# Replacements in a minibinder against a DUF4274 protein

The target is a DUF4274 domain-containing protein from Flavobacteriales.

Target sequence: MEESQIIELANKKIIDFAESQNPKVWHQMTMDWNWDSEYNFLDWLINNPKTDRATILMIYWKSSPSHGFKNKILLEERYTNNFYNNQNIYFNPKDDEGDDWTEYNKDGAFEIPKIMFTLLEGEHIEYPNGYIEGIPEKLFYEIEELYE

Starting binder: VELRLSPEKQAAYEQFKRDYLDEVGSPDLDEFKAFRVRWLIAHGFAPGDLSAALKRFYERLAA

Backbone model:
Amino acid sequence: MEESQIIELANKKIIDFAESQNPKVWHQMTMDWNWDSEYNFLDWLINNPKTDRATILMIYWKSSPSHGFKNKILLEERYTNNFYNNQNIYFNPKDDEGDDWTEYNKDGAFEIPKIMFTLLEGEHIEYPNGYIEGIPEKLFYEIEELYE
Amino acid sequence: VELRLSPEKQAAYEQFKRDYLDEVGSPDLDEFKAFRVRWLIAHGFAPGDLSAALKRFYERLAA
């Protein structure tokens, strides 16, 4: 099987799993996600109105927004204009498991809207167990078998 | 399980490992996290980049 066909099948399996879950699980998958993967899960989240605003804010800040990134303007517009319908999860860009993402974004050339600095109140979500690189362990190994 | 990194990111990962061992060399999580983010930004990466590789490196370092 061609690598592009494997990636397409893996994407389907990951998205099918995500669609069987809820926005809290999506947030946990994002906390553990492999940002170097070729899978489209983060893009799927960005384009999904059900994604919690905390998950979007986490993606935004971990993408180094003051230095610019592909979806910066899109995320800012959607976040500001209430594209994302859920706000149930806690996220503080100044303290994400001890990291202050705002500190790392003081020197970049790109402006960050004030709304992106505001912490989101909600449920504190624990780092997931039983996942590998944001994918449930069993599903992760099923996908890895496709590359064999 | 093998990591699938672009050649550029593979080279960056190898350089990170050398730099961390040379400059810090500690299994302390707080030191690792602070160095990781600073290093990534300094080398033109986002804080999320190399996430799986760096988690694996730390786990072996701390074992």

Every structure and outcome here is a computed prediction, with no binding measurements behind it.

## R to E at position 4, D to A at position 49

This mutant is predicted to bind far worse than the starting design, which stays the reference. Binder R4 pairs with target E144 and rests against Y147, so a glutamate there probably brings repulsion. Removing binder D49 from beside target D36 may also contribute.

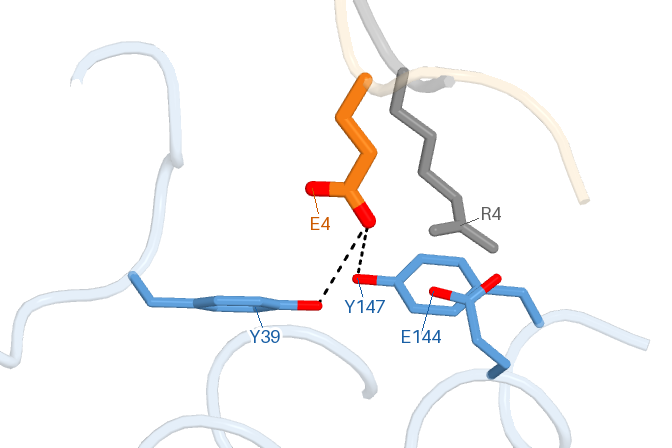
R to E at position 4, with the old side chain gray, the new one orange, and target Y39, E144 and Y147 blue. These views use one predicted model apiece and draw its polar contacts as dashes; the text counts only contacts that most of the models share.

## D to P at position 49

Predicted binding is worse. Proline removes a negative charge near the acidic target D36, yet the binder cannot be placed reliably. The loop may need aspartate to hold its shape.

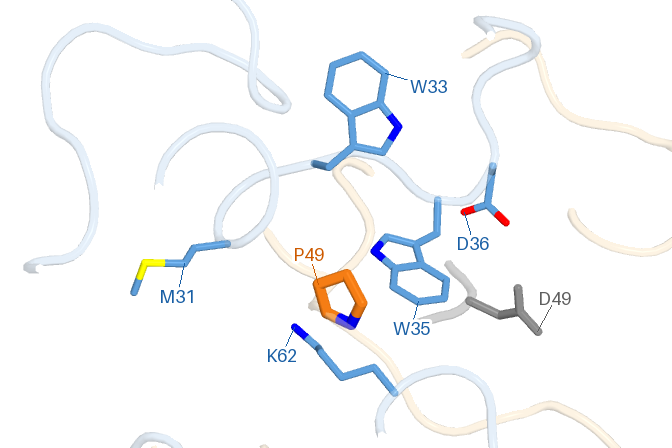
D to P at position 49, overlaid on the reference pose near target W35, D36 and K62.

## V to L at position 37

With leucine, the design is predicted to bind far worse. Binder V37, in helix 2, sits against target W101 and Y104. Leucine is also hydrophobic, and with no dependable model of the complex, the loss goes unexplained.

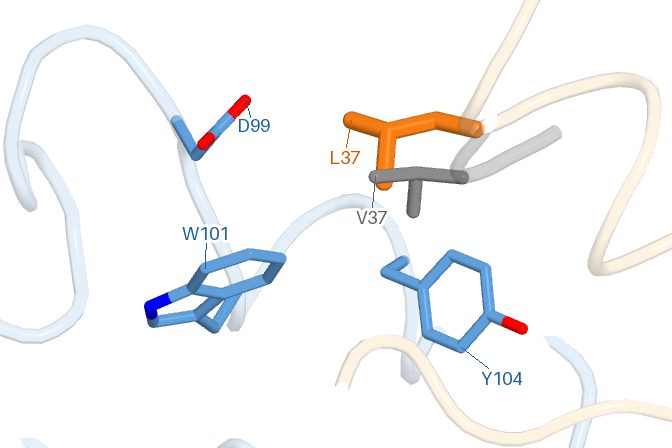
V to L at position 37, beside target D99, W101 and Y104.

## K to H at position 9

The mutant is predicted to bind worse. Binder K9, in helix 1, forms a salt bridge with target D36. Histidine, shorter and mostly neutral, is probably a poor substitute.

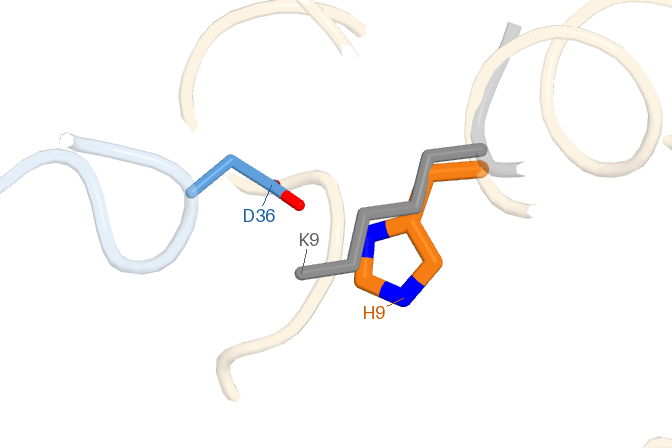
K to H at position 9, with target D36.

## K to H at position 9, Q to R at position 10

Together these replacements make predicted binding far worse. The lysine facing target D36 is removed again. Binder Q10 has no consistent partner, and a positive charge there apparently cannot compensate.

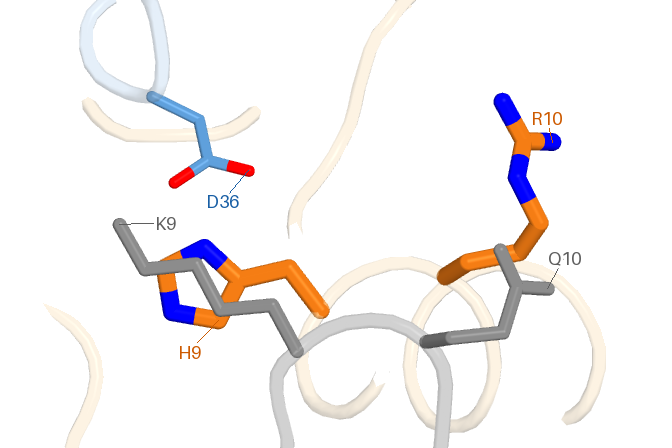
K to H at position 9 and Q to R at position 10, with target D36.

## V to A at position 37, A to E at position 42

This pair is predicted to bind far worse. Alanine offers less surface to target W101 and Y104 than valine does. Binder A42 makes no lasting contact, but its replacement could share the blame.

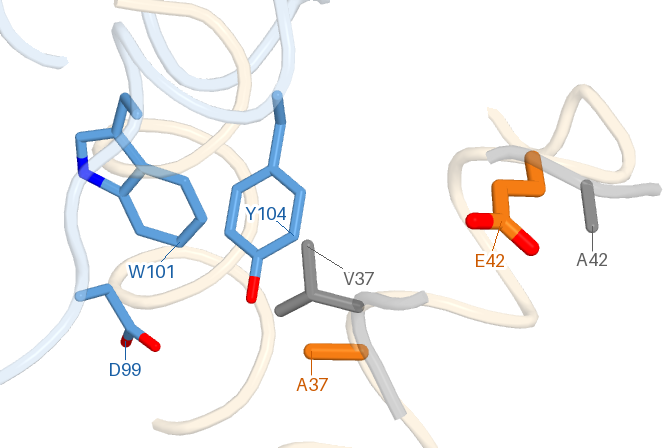
V to A at position 37 and A to E at position 42, overlaid on the reference pose near target W101 and Y104.

## P to S at position 47

Serine gives far worse predicted binding. Binder P47 nestles among target K62, S64 and W101. A small polar residue likely sacrifices both that nonpolar fit and the loop's stiffness.

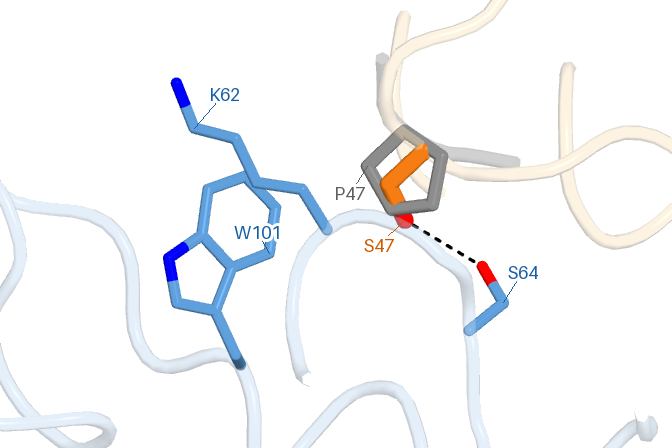
P to S at position 47, among target K62, S64 and W101.

## A to M at position 46, R to N at position 56

The double mutant is predicted to bind far worse. Binder A46 lies against target S63, where methionine may be too bulky, while binder R56 only grazes target E133. Their effects cannot be separated.

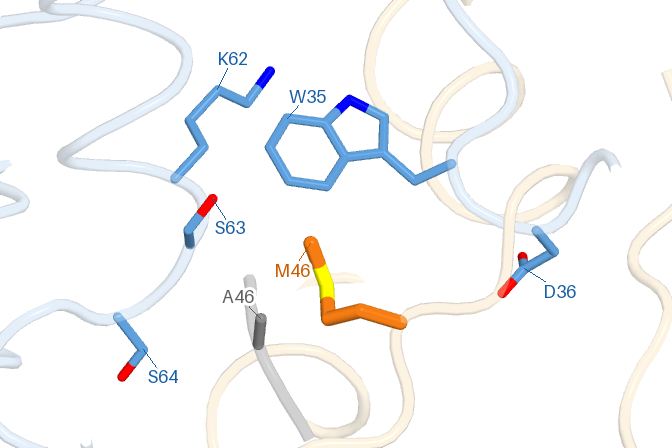
A to M at position 46, overlaid on the reference pose near target K62, S63 and S64.

## A to V at position 46, S to N at position 51

Here the prediction is for worse binding. Binder S51, in helix 3, hydrogen-bonds to the backbone of target W33 and W35, and binder A46 meets target S63. Either spot may be too tight for a larger residue.

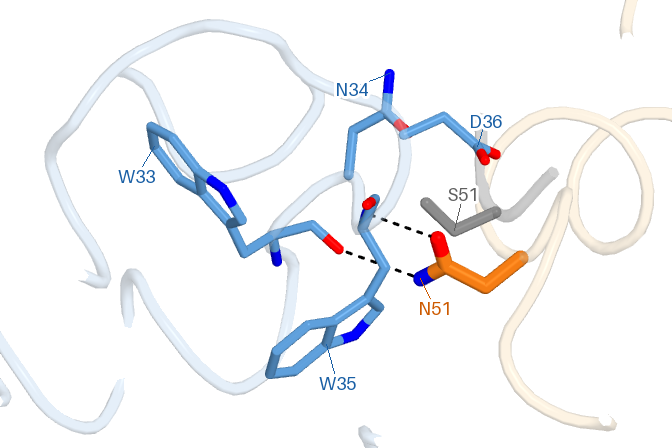
S to N at position 51, beside target W33, N34, W35 and D36.

## E to K at position 2

This mutant is predicted to bind far better and becomes the reference. Binder E2 has no regular partner and K2 merely brushes target E144, so the gain may reflect a better charge match with an acidic surface.

Contacts also shift elsewhere. Binder L40 and P47 now meet target Y104, and binder A46 takes over target S64 from P47. Binder V37 leaves target W101, and the backbone of binder S51 loses its hydrogen bond to target D36.

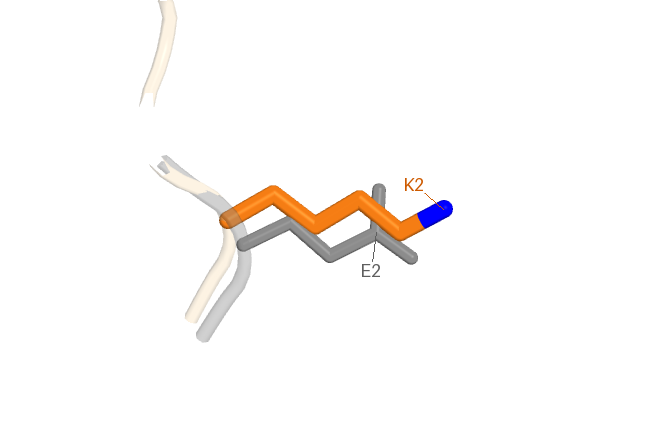
E to K at position 2, with no target residue near enough to draw.

## V to I at position 37, L to F at position 40

Predicted binding is about the same, so neither replacement is kept. Both new side chains still lean on target Y104, and binder I37 also reaches target E103. The extra hydrophobic bulk seems tolerated without adding much.

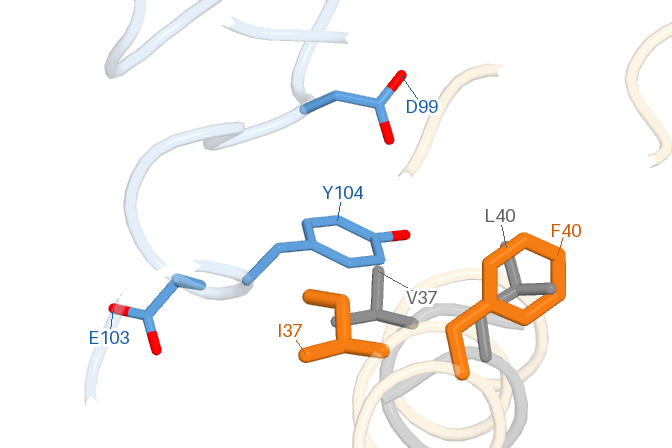
V to I at position 37 and L to F at position 40, with target D99, E103 and Y104.

## K to H at position 9, D to Q at position 49

This combination is predicted to bind far worse. Both binder positions face target D36. Any repulsion relieved by neutral glutamine apparently fails to make up for removing the lysine, and losing D49 may itself hurt.

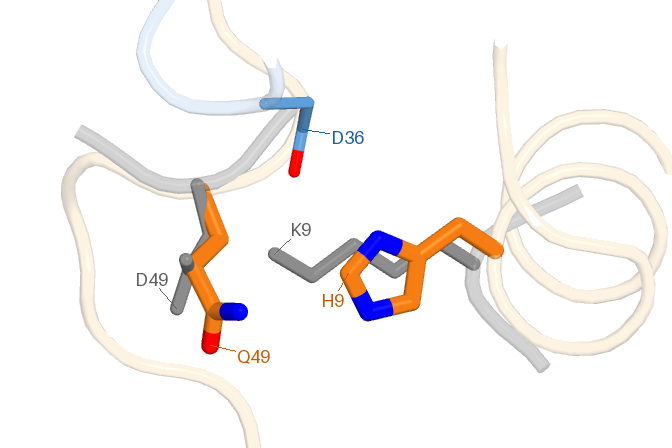
K to H at position 9 and D to Q at position 49, with target D36.

## R to L at position 4

Leucine makes predicted binding far worse. It could in principle cover target Y147, but it cannot reproduce arginine's salt bridge to target E144, which suggests that the charge matters.

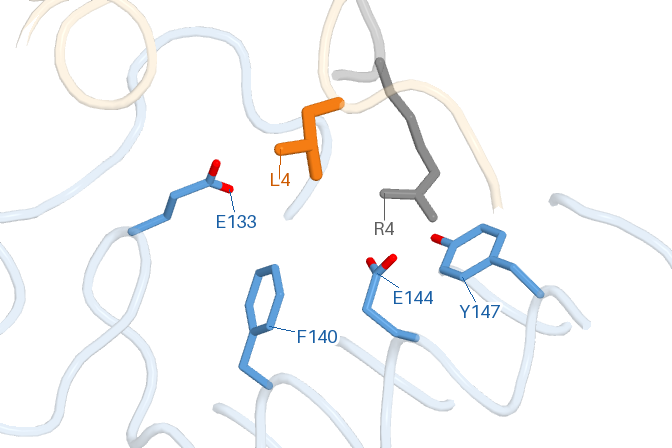
R to L at position 4, near target F140, E144 and Y147.

## R to D at position 4, K to D at position 33

The mutant is predicted to bind far worse. Binder R4 pairs with target E144, while binder K33 pairs with target D99 and hydrogen-bonds to the E97 backbone. Aspartates would plausibly be repelled at both sites.

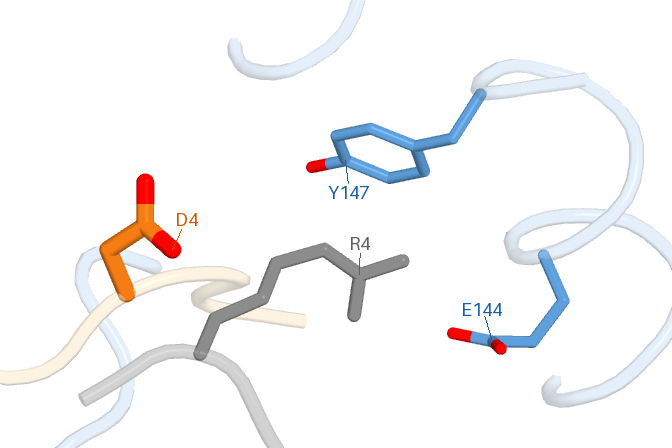
R to D at position 4, with target E144 and Y147.

## F to L at position 45

Far worse binding is predicted. Binder F45 only skims target S64 and Y104, and L45 even gains a hydrogen bond to Y104 through its backbone. The contacts do not explain the loss; perhaps the ring supports the binder's own loop.

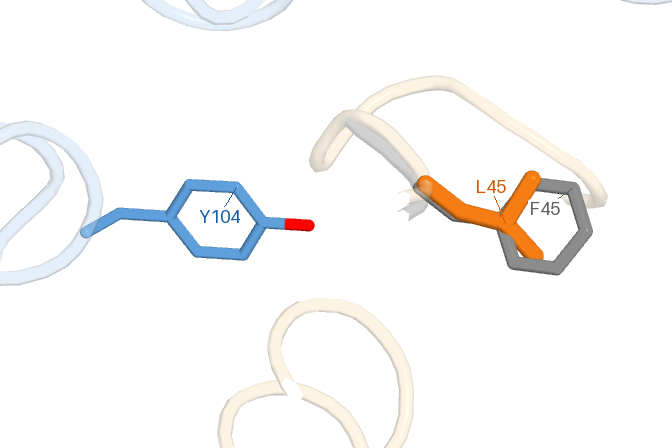
F to L at position 45, beside target Y104.

## L to Q at position 40, R to E at position 60

This mutant is predicted to bind better, and both replacements join K2 in the reference. Binder Q40 keeps leucine's contact with target Y104 and adds a hydrogen bond, suiting tyrosine's partly polar character. That is a plausible cause, but position 60, though without a stable contact before or after, may contribute.

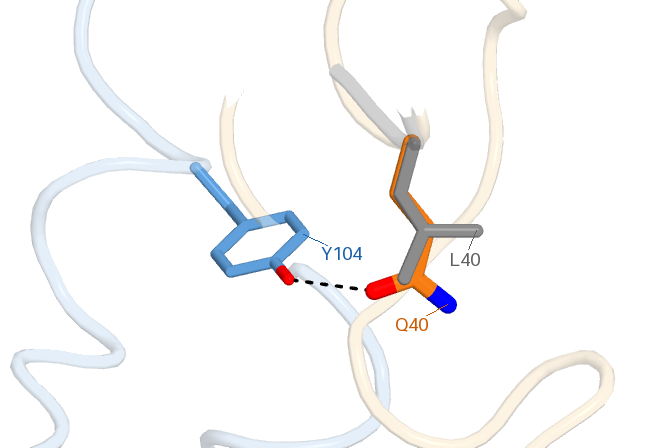
L to Q at position 40, with target Y104.

## D to A at position 22, V to K at position 37

Predicted binding is essentially unchanged, and the reference stands. Binder K37 stays against target Y104 and adds a salt bridge to target E103, while position 22 remains off the interface. The new ion pair may barely repay the cost of shedding water.

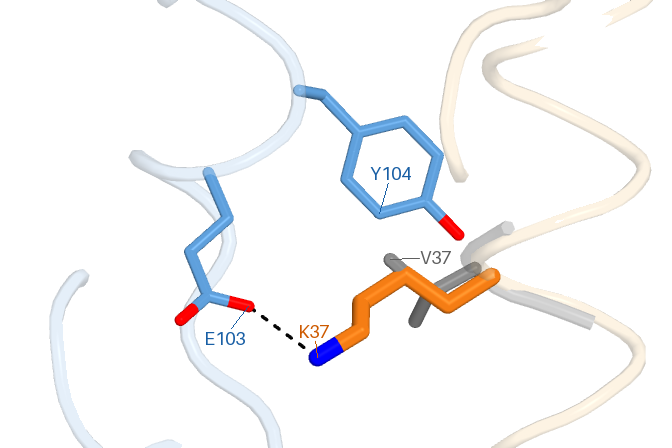
V to K at position 37, with target E103 and Y104.

## S to A at position 51, K to R at position 55

These replacements are predicted to make binding worse. Binder R55 stays against target Y127 and hydrogen-bonds to it, but lacks lysine's salt bridge to target D32. Binder A51 gives up serine's faint contacts with target W33 and W35. Either loss could be responsible.

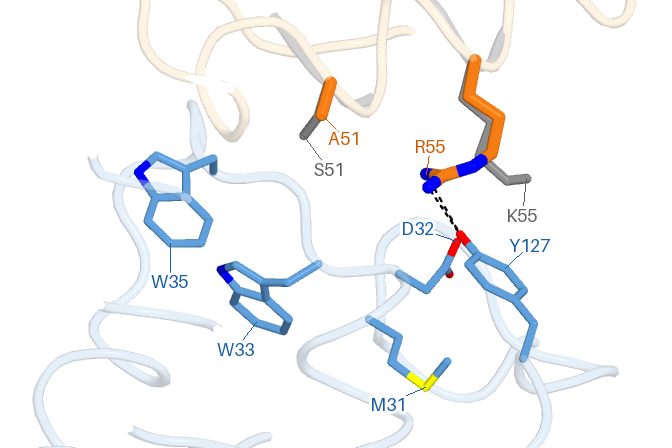
K to R at position 55 and S to A at position 51, near target D32, W33, W35 and Y127.

## The final design and what the predictions favor

The best design carries E to K at position 2, L to Q at position 40 and R to E at position 60. It is predicted to bind far better than the start, with a confidently modelled interface.

Final binder: VKLRLSPEKQAAYEQFKRDYLDEVGSPDLDEFKAFRVRWQIAHGFAPGDLSAALKRFYEELAA

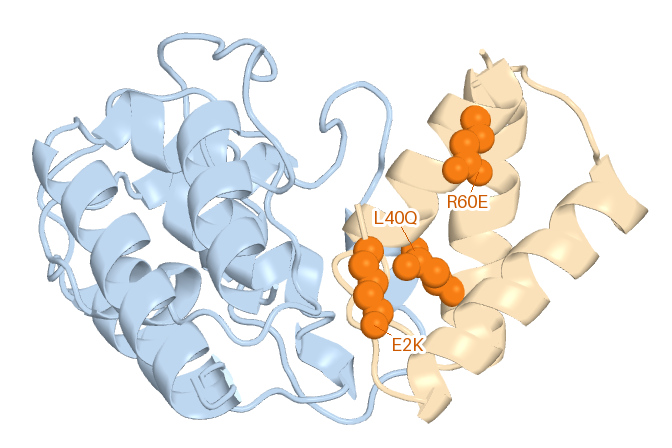
The final complex, with the target pale blue, the binder pale orange and the replaced side chains as orange spheres.

The predictions favor positive side chains facing the target's acids: binder R4, K9, K33, K55 and R56 pair with target E144, D36, D99, D32 and E133, respectively. Lysine at position 2 helps greatly even without a firm contact.

Around target Y104, they favor binder V37, I41 and Q40, a mix of nonpolar surface and hydrogen bonding. Position 37 also accepts isoleucine or lysine in the combinations tried, though leucine fares badly in the starting design. The following binder loop does best with aromatic F45, small A46 and rigid P47, while G48 and L50 use their backbones to bond to target K62 and D36.

The predictions argue against removing the salt-bridging charges or remodelling that loop. This includes binder D49: it looks unfavorable beside target D36, yet every mutant lacking it, alone or with another replacement, is predicted to bind worse.